Biochemist: A helical phenylalanine stands out at this site, with a small binder's side chains gathered around its ring. It belongs to our target, a metal-binding protein from Halieaceae, and the binder has 65 residues.

The target sequence is: MKMRAHTLAILIGLLLAPRVMASDSQEITLMKVYKSETCGCCLHWMAHLEEHQISSEGVHPQNLASFKEAFGIAPQFQSCHTGVIDDRFVFEGHVPAKHIKQFLESPPSGAIGLSVPGMPVGSPGMEIGDRFDPYTVVQLNADGTTQPFAQISTPSDQF

The starting binder is: QRDDEDEETIMKAFAYRVKLFMENNGDPEEIEKYIRMLVRKFQRFSGEEPPEAYEEFLKMLEKLR

This is the structural model for those sequences.
């Protein structure tokens, strides 16, 4: 009973939330980082974000895997953490702040966010010596399709 | 962490995704299918039906027909 009433209130509030959030909105970029409490590389990624003027806070769901599945992040695009901005855009994994800013400045039509699948060595928060694994920043779309957003061939492509 | 905050995040993101999907797809049957898929994802996380939001999604689909 209490859970059903609470769930209904959340859903009704969600439908009305854009009006309230718009009236109280400041242009503050805050990344909610869904992660395990002990994820060290997640914290290093958050430090990278802060260095690039993206504020962040950790969120520790009881079951991170269930959150990712519910949020609709396909397994092949998953990483150690899920970043969420404005309860709208997803940034899965070690996405460079540069690309987060590019995405937010002009979101591509139909896009819901970006993913760096896995934990490529040398991605932001995954620096291990001088090793670098080239990777693709992948755009995720609402219709379930994906496409390349950026190719990262060298460390300098991340800045 | 509170599950109700996580549920709110999911539902707000889904409302935005419905908006994006409708902007790029005018077929009412595809829009309904998309909304039902999102509701199932939410149900699996929450464990409860969101009946009022589901009915509001269905009313929105009827307006598109």
């Amino acid at each position: 009973m209490k859970m059903r009433a609470h769930t209904l209130a959340i859903l009704i509030g969600l439908l009305l939330a854009p009006r309230v959030m718009a009236s109280d909105s400041q242009e503050i970029t805050l990344m909610k980082v869904y992660k395990s409490e002990t994820c060290g590389c997640c914290l290093h990624w958050m430090a990278h974000l802060e260095e690039h003027q993206i504020s962040s806070e950790g969120v520790h769901p009881q079951n991170l895997a269930s959150f990712k599945e519910a949020f609709g992040i396909a397994p092949q695009f998953q990483s150690c953490h899920t970043g969420v901005i404005d309860d709208r855009f997803v940034f899965e994994g070690h996405v460079p702040a540069k690309h987060i800013k590019q995405f937010l400045e002009s979101p591509p039509s139909g896009a819901i966010g970006l993913s760096v699948p896995g934990m490529p060595v040398g991605s932001p928060g995954m620096e291990i010596g001088d090793r670098f694994d080239p990777y693709t920043v992948v755009q995720l779309n609402a219709d379930g399709t994906t496409q390349p957003f950026a190719q990262i061939s060298t460390p300098s492509d991340q800045f | 962490q509170r599950d109700d905050e996580d549920e709110e995040t999911i539902m707000k993101a889904f409302a935005y995704r419905v908006k994006l999907f409708m902007e790029n797809n005018g077929d009412p049957e595809e829009i309904e299918k998309y909304i039902r898929m999102l509701v199932r994802k939410f149900q699996r996380f929450s464990g409860e039906e969101p009946p009022e939001a589901y009915e509001e999604f269905l009313k929105m689909l009827e307006k598109l027909r």

Structural biologist: That is target Phe67. The binder's first helix runs past it and target Phe71, then along Asp87 and Arg88 toward the target loops holding Gly110 and Ala142. Every structure and binding effect here is computed, and none is measured.

Biochemist: The first trial is Lys12Arg. Binder Lys12, in the first helix, forms a salt bridge with target Asp87. What happens?

Structural biologist: Predicted binding is unchanged. Arginine keeps the positive charge and the bridge, so either residue seems to serve. The starting design remains the current lead.

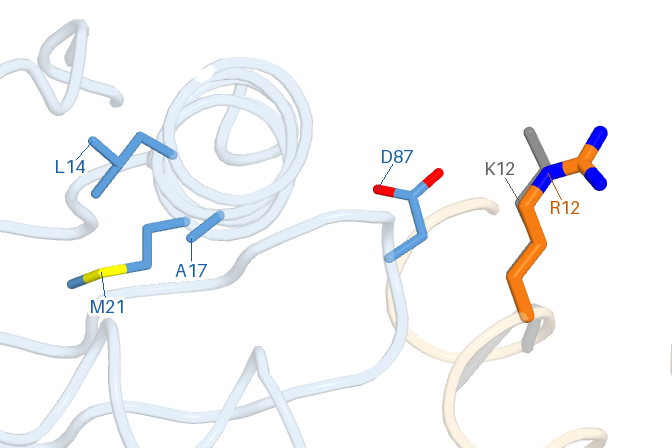
Lys12Arg near target Asp87, with the old side chain gray, the new one orange and target residues blue. Throughout, dashed lines are the polar contacts of just the one model drawn; the text follows the consensus of the predictions, so the two can differ.

Biochemist: What about Pro50Leu, in the third helix? The proline has no steady target contact.

Structural biologist: Predicted binding is improved, and this becomes the current lead. Leucine makes no steady contact either, but the binder sits differently. Replacing proline may alter the local backbone, though the contacts don't explain the gain.

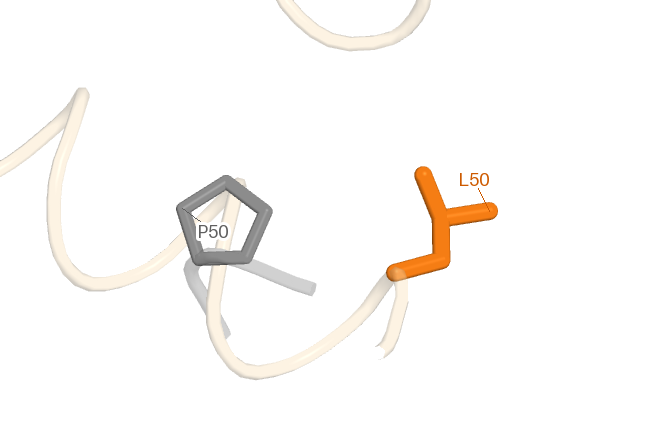
Pro50Leu, with no target residue close enough to draw.

Biochemist: Next is Glu32Asp, in the second helix, where glutamate rests against target Leu8.

Structural biologist: There is no predicted change, so we keep the current lead. The shorter aspartate loses that contact as the pose moves, suggesting it matters little.

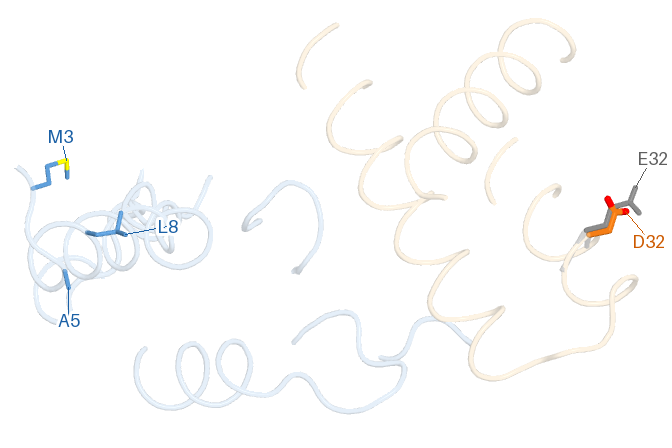
Glu32Asp near target Met3, Ala5 and Leu8.

Biochemist: And Tyr16Phe with Tyr34Leu? Binder Tyr16 lies against target Arg88 and Phe89, while binder Tyr34 packs against target Ala142 and hydrogen-bonds to its backbone.

Structural biologist: That brings a large predicted loss. Phenylalanine keeps the packing, but leucine only grazes Ala142 and has no hydroxyl for the hydrogen bond. I suspect position 34, although neither substitution is isolated.

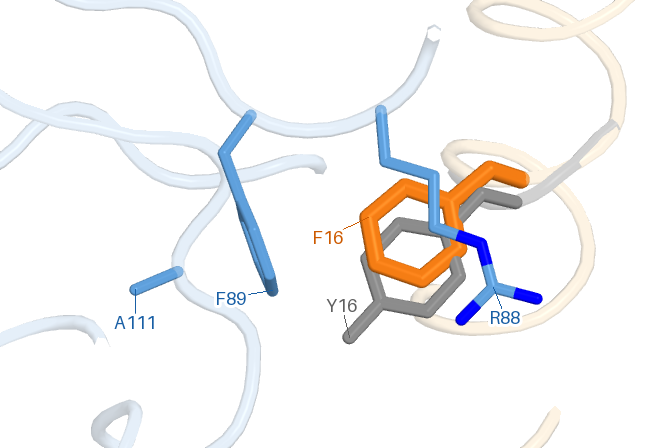
Tyr16Phe near target Arg88 and Phe89.

Biochemist: How does Asp6His fare? That aspartate, early in the first helix, touches target Phe67.

Structural biologist: It leaves predicted binding level and isn't carried forward. Histidine lies against target Tyr34 and Pro61 instead, perhaps trading one contact for others of similar worth.

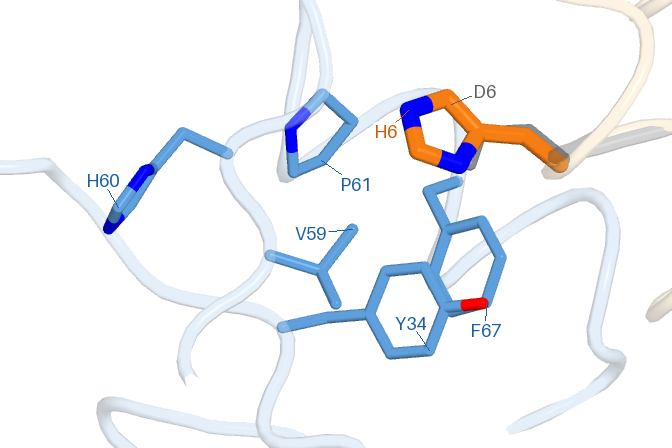
Asp6His near target Tyr34, Pro61 and Phe67.

Biochemist: Now Tyr16Glu with Leu20Val. The tyrosine covers target Arg88 and Phe89, and the leucine, a turn along, meets target Gly110 and Ala142.

Structural biologist: Predicted binding is sharply reduced. Valine keeps both partners. Glutamate forms a salt bridge with Arg88 but loses Phe89, and binder Thr9 lets go of target Asp87. A charge pair may not replace a ring's broad packing, but valine, which suits helices poorly, could share the blame.

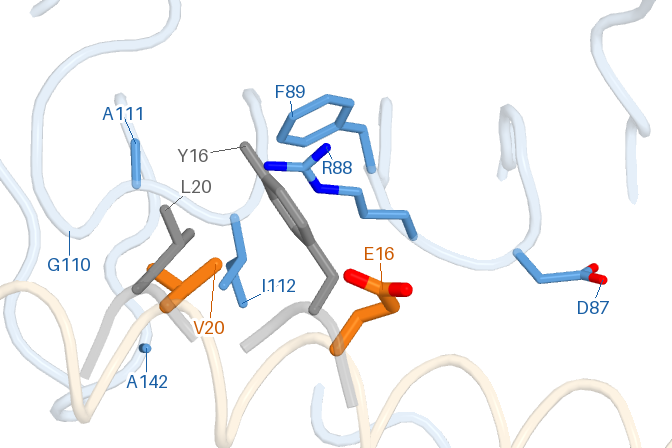
Tyr16Glu and Leu20Val near target Arg88, Phe89, Gly110 and Ala142.

Biochemist: Binder Ile10 packs against target Phe67 and Phe71. What does Ile10Tyr do?

Structural biologist: It is predicted to impair binding severely, and no reliable bound arrangement emerges. Tyrosine is probably too bulky for the space beside those rings.

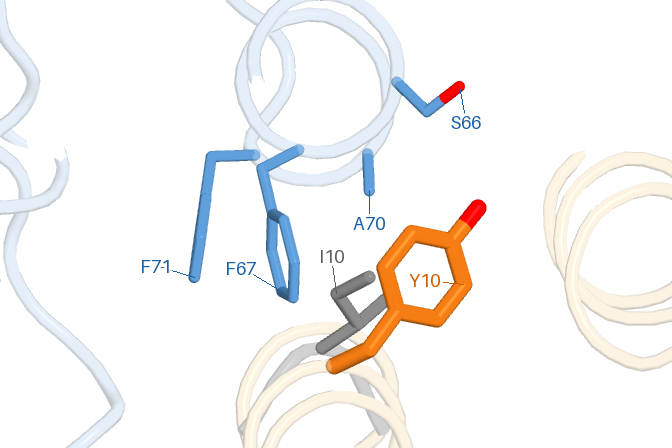
Ile10Tyr near target Phe67, Ala70 and Phe71.

Biochemist: Then comes Tyr16Lys with Leu61Glu. Tyr16 still contacts target Arg88 and Phe89, and Leu61, in the third helix, touches target Leu15.

Structural biologist: The predicted loss is large, with the binder's placement too uncertain to read contacts. Lysine could repel Arg88, and glutamate puts a charge where a hydrophobic side chain was. Either might be responsible.

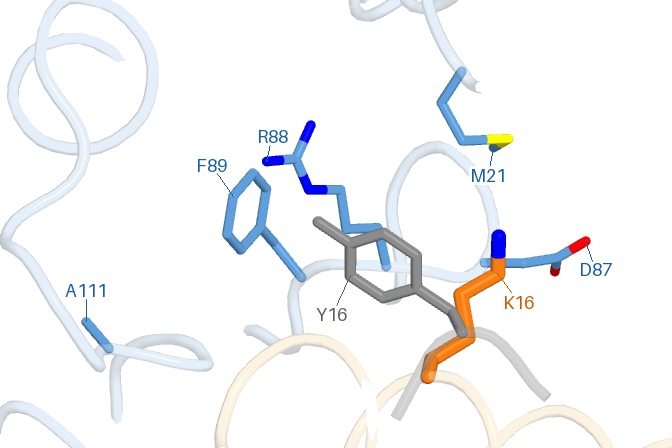
Tyr16Lys near target Asp87, Arg88 and Phe89.

Biochemist: What of Glu62Asp with Arg65Tyr? Glu62 has no stable target partner, and Arg65, at the binder's tip, leans on target Leu14.

Structural biologist: Predicted binding is reduced. Neither new residue holds on to the target. The binder shifts, gaining packing around target Phe67 and Ala70 while losing hydrogen bonds to Asp87. Another variant would be needed to separate the substitutions.

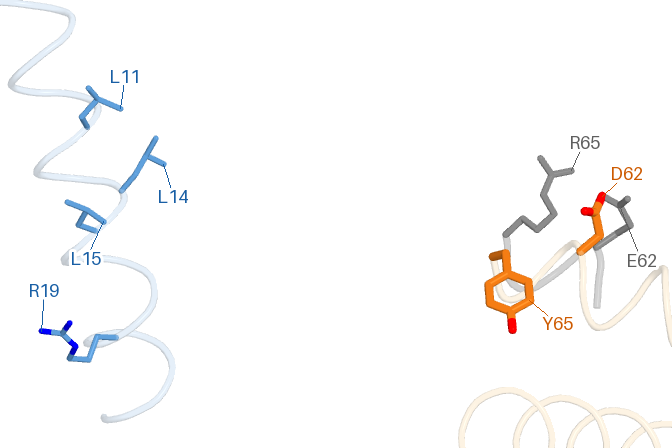
Glu62Asp and Arg65Tyr near target Leu14, Leu15 and Arg19.

Biochemist: Back in the first helix, Phe14 packs against target Phe71. How about Phe14Val?

Structural biologist: This is predicted to impair binding. Valine makes no steady contact, the pose moves, and binder Asp6 leaves target Phe67. Lost ring packing or valine's weak helix preference could contribute.

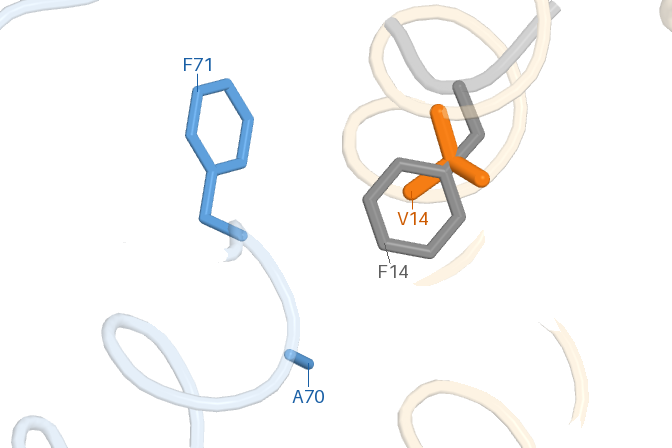
Phe14Val near target Ala70 and Phe71.

Biochemist: And Phe14Asn with Pro28Arg? The same ring contact is involved, and Pro28, in the second helix, just brushes target Ile12.

Structural biologist: Predicted binding is unchanged, so the current lead stays. Asparagine only skims target Ala70, and arginine finds no steady partner. Unless arginine compensates indirectly, the ring is dispensable, so its removal alone may not explain the valine result.

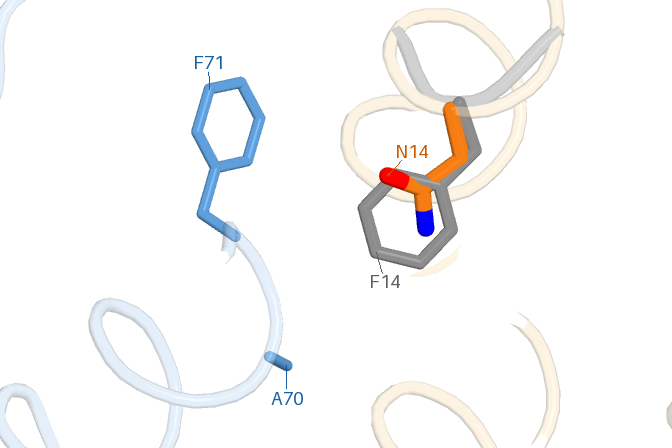
Phe14Asn near target Ala70 and Phe71.

Biochemist: Consider Arg17Glu with Lys41Arg. Binder Arg17 hydrogen-bonds to the backbone of target Phe71 and packs against Ile112. Binder Lys41 lightly touches target Glu69, Ala70 and Gly72.

Structural biologist: Predicted binding falls steeply, and no dependable pose is found. Glutamate cannot donate a hydrogen bond to a backbone carbonyl as arginine can. That makes the charge reversal a likelier cause than the conservative swap at 41, though it isn't isolated.

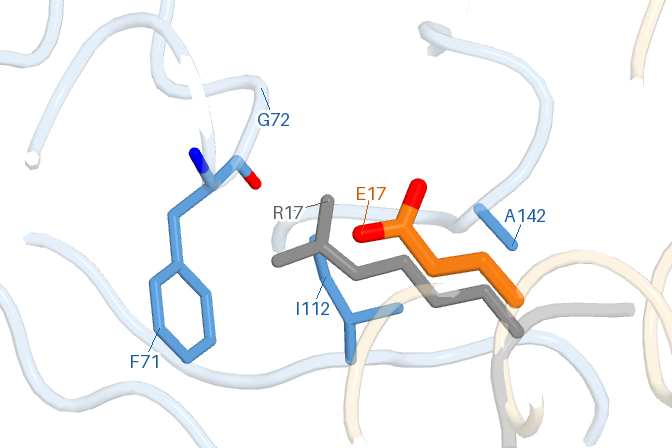
Arg17Glu near target Phe71, Gly72 and Ile112.

Biochemist: Lys12Arg returns, now alongside Leu50. The lysine is still paired with target Asp87.

Structural biologist: Again predicted binding holds steady, and we keep lysine. The salt bridge survives a shift in pose, so the two positive residues look interchangeable.

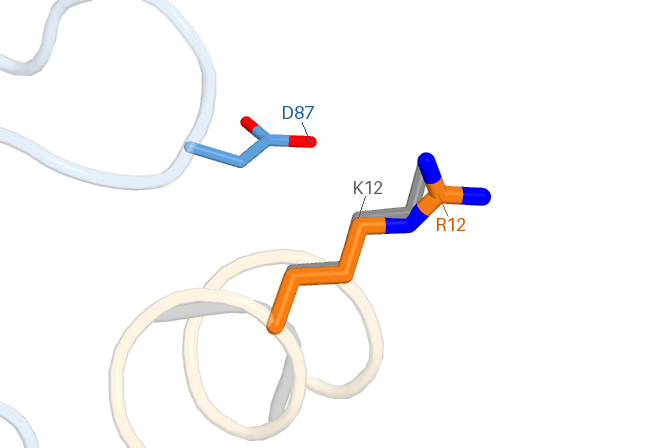
Lys12Arg beside target Asp87.

Biochemist: What about Ile31Leu with Phe45Asn, both in the second helix? Ile31 touches target Ile12, and Phe45 lies across target Ser66, Phe67 and Ala70.

Structural biologist: The pair gives a heavy predicted loss, without a trustworthy pose. Small, polar asparagine would cover that largely hydrophobic patch poorly, though the milder change at 31 cannot be excluded.

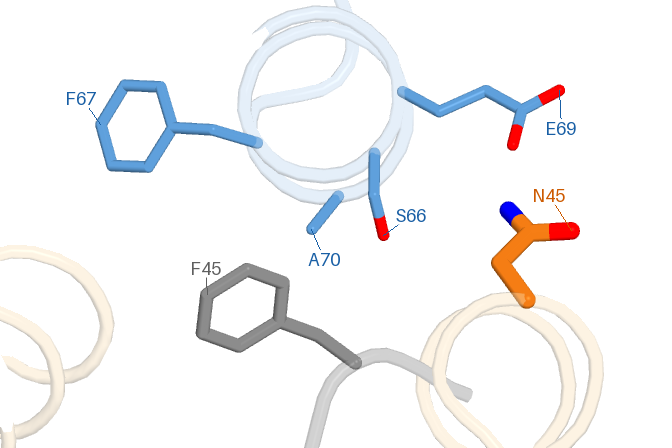
Phe45Asn, overlaid on the earlier design's pose, near target Ser66, Phe67 and Ala70.

Biochemist: Next, Lys12Met with Ile31Phe. These replace the salt-bridge partner of target Asp87 and the residue touching target Ile12.

Structural biologist: Predicted binding is greatly reduced. Methionine touches Asp87 but cannot pair with its charge, and phenylalanine has no steady target contact. The binder moves, and its Phe21 leaves target Asp143. Lost charge or added bulk could be the cause.

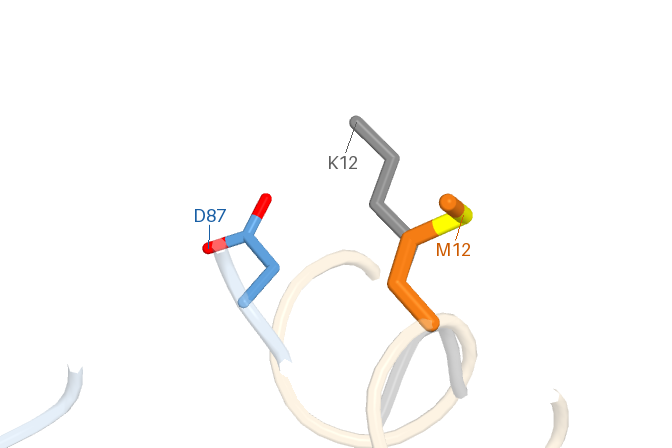
Lys12Met beside target Asp87.

Biochemist: And Leu20Ala alone? The leucine sits against target Gly110 and Ala142.

Structural biologist: That yields a predicted gain and becomes the current lead. Alanine touches only Gly110. The binder resettles, with Ile10 and Phe14 meeting target Ala70 and Arg17 bonding to the backbone of target Glu69, although hydrogen bonds to Asp87 go. A small, helix-friendly residue may let it sit better. The earlier valine is bigger, branched and came with Tyr16Glu.

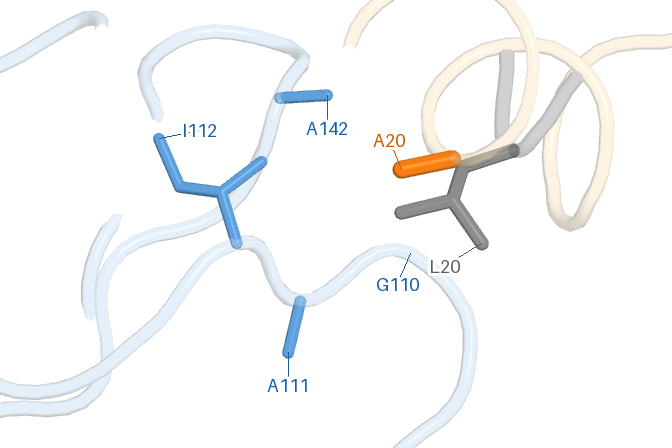
Leu20Ala near target Gly110, Ile112 and Ala142.

Biochemist: Its neighbor Phe21 packs against target Ala142 and Asp143. What follows from Phe21Leu?

Structural biologist: Predicted binding is much reduced. Leucine reaches both residues, but the pose changes, and binder Arg17 and Asn24 lose hydrogen bonds to the backbone of target Glu69 and Ser109, respectively. The flat ring may brace this end of the helix.

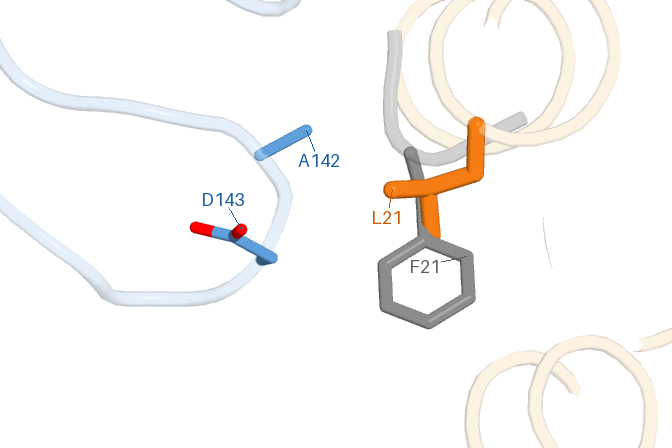
Phe21Leu near target Ala142 and Asp143.

Biochemist: Now Asp6His with Glu48Lys. Asp6 touches target Phe67, and Glu48, in a binder loop, has no steady target contact.

Structural biologist: Predicted binding is improved, making this the current lead. Histidine packs against target Pro61 and Phe67, while lysine stays unengaged. In the shifted pose, binder Ala13 regains its backbone hydrogen bond with target Asp87, but Lys12 loses its salt bridge and Arg17 loses some hydrogen bonds. Asp6His alone was neutral in an earlier lead, so neither substitution can take the credit. Together they remove negative charge, which might help near the target's acidic residues.

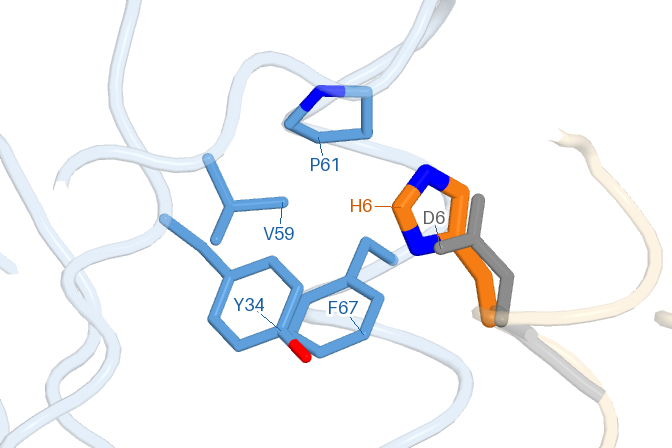
Asp6His near target Tyr34, Pro61 and Phe67.

Biochemist: What does Pro28Glu do? The proline now has no steady target partner.

Structural biologist: Predicted binding is unchanged, and the current lead stands. Glutamate finds no partner either. The pose shifts and binder Lys12 recovers its salt bridge with target Asp87, which suggests that bridge isn't decisive.

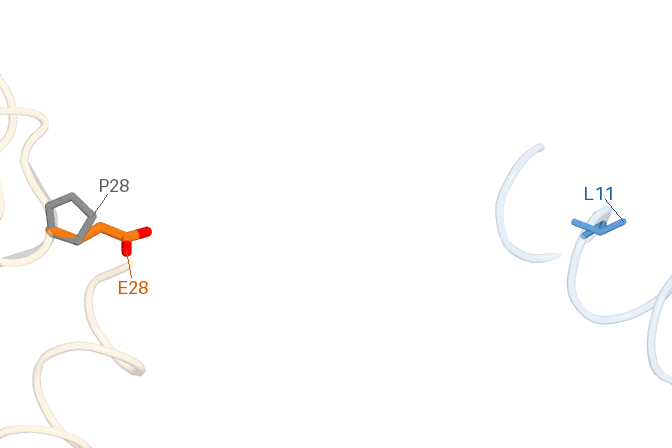
Pro28Glu near target Leu11.

Biochemist: Which design is best overall?

Structural biologist: The one carrying Asp6His, Leu20Ala, Glu48Lys and Pro50Leu. It shows a large predicted gain over the start, with a confidently modelled interface.

Its sequence is: QRDDEHEETIMKAFAYRVKAFMENNGDPEEIEKYIRMLVRKFQRFSGKELPEAYEEFLKMLEKLR

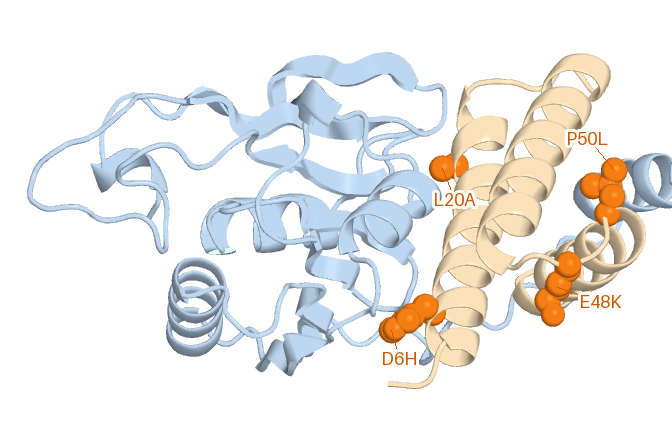
The final complex, with the target pale blue, the binder pale orange and side chains that differ from the start as orange spheres.

Biochemist: So what does this target want from a binder?

Structural biologist: The predictions favor a first helix with compact hydrophobic Ile10 against target Phe67, small Ala20 against Gly110 and aromatic Phe21 against Ala142 and Asp143. Binder Thr9, Ala13 and Asn24 add hydrogen bonds to target Asp87 and Ser109.

With less certainty, because the substitutions came in pairs, they favor binder Tyr16 on target Arg88, Phe45 on target Ala70, and donors like binder Arg17 and Tyr34 for the backbone of target Phe71 and Ala142. Lysine or arginine suits position 12, and position 28 appears tolerant. Leu50 is favored, as is His6 together with Lys48, for reasons the contacts leave unsettled.

They argue against tyrosine at 10, valine at 14 and leucine at 21, and more tentatively against a charge at 16, an acid at 17, replacing Ile31, or giving up the rings at 34 and 45.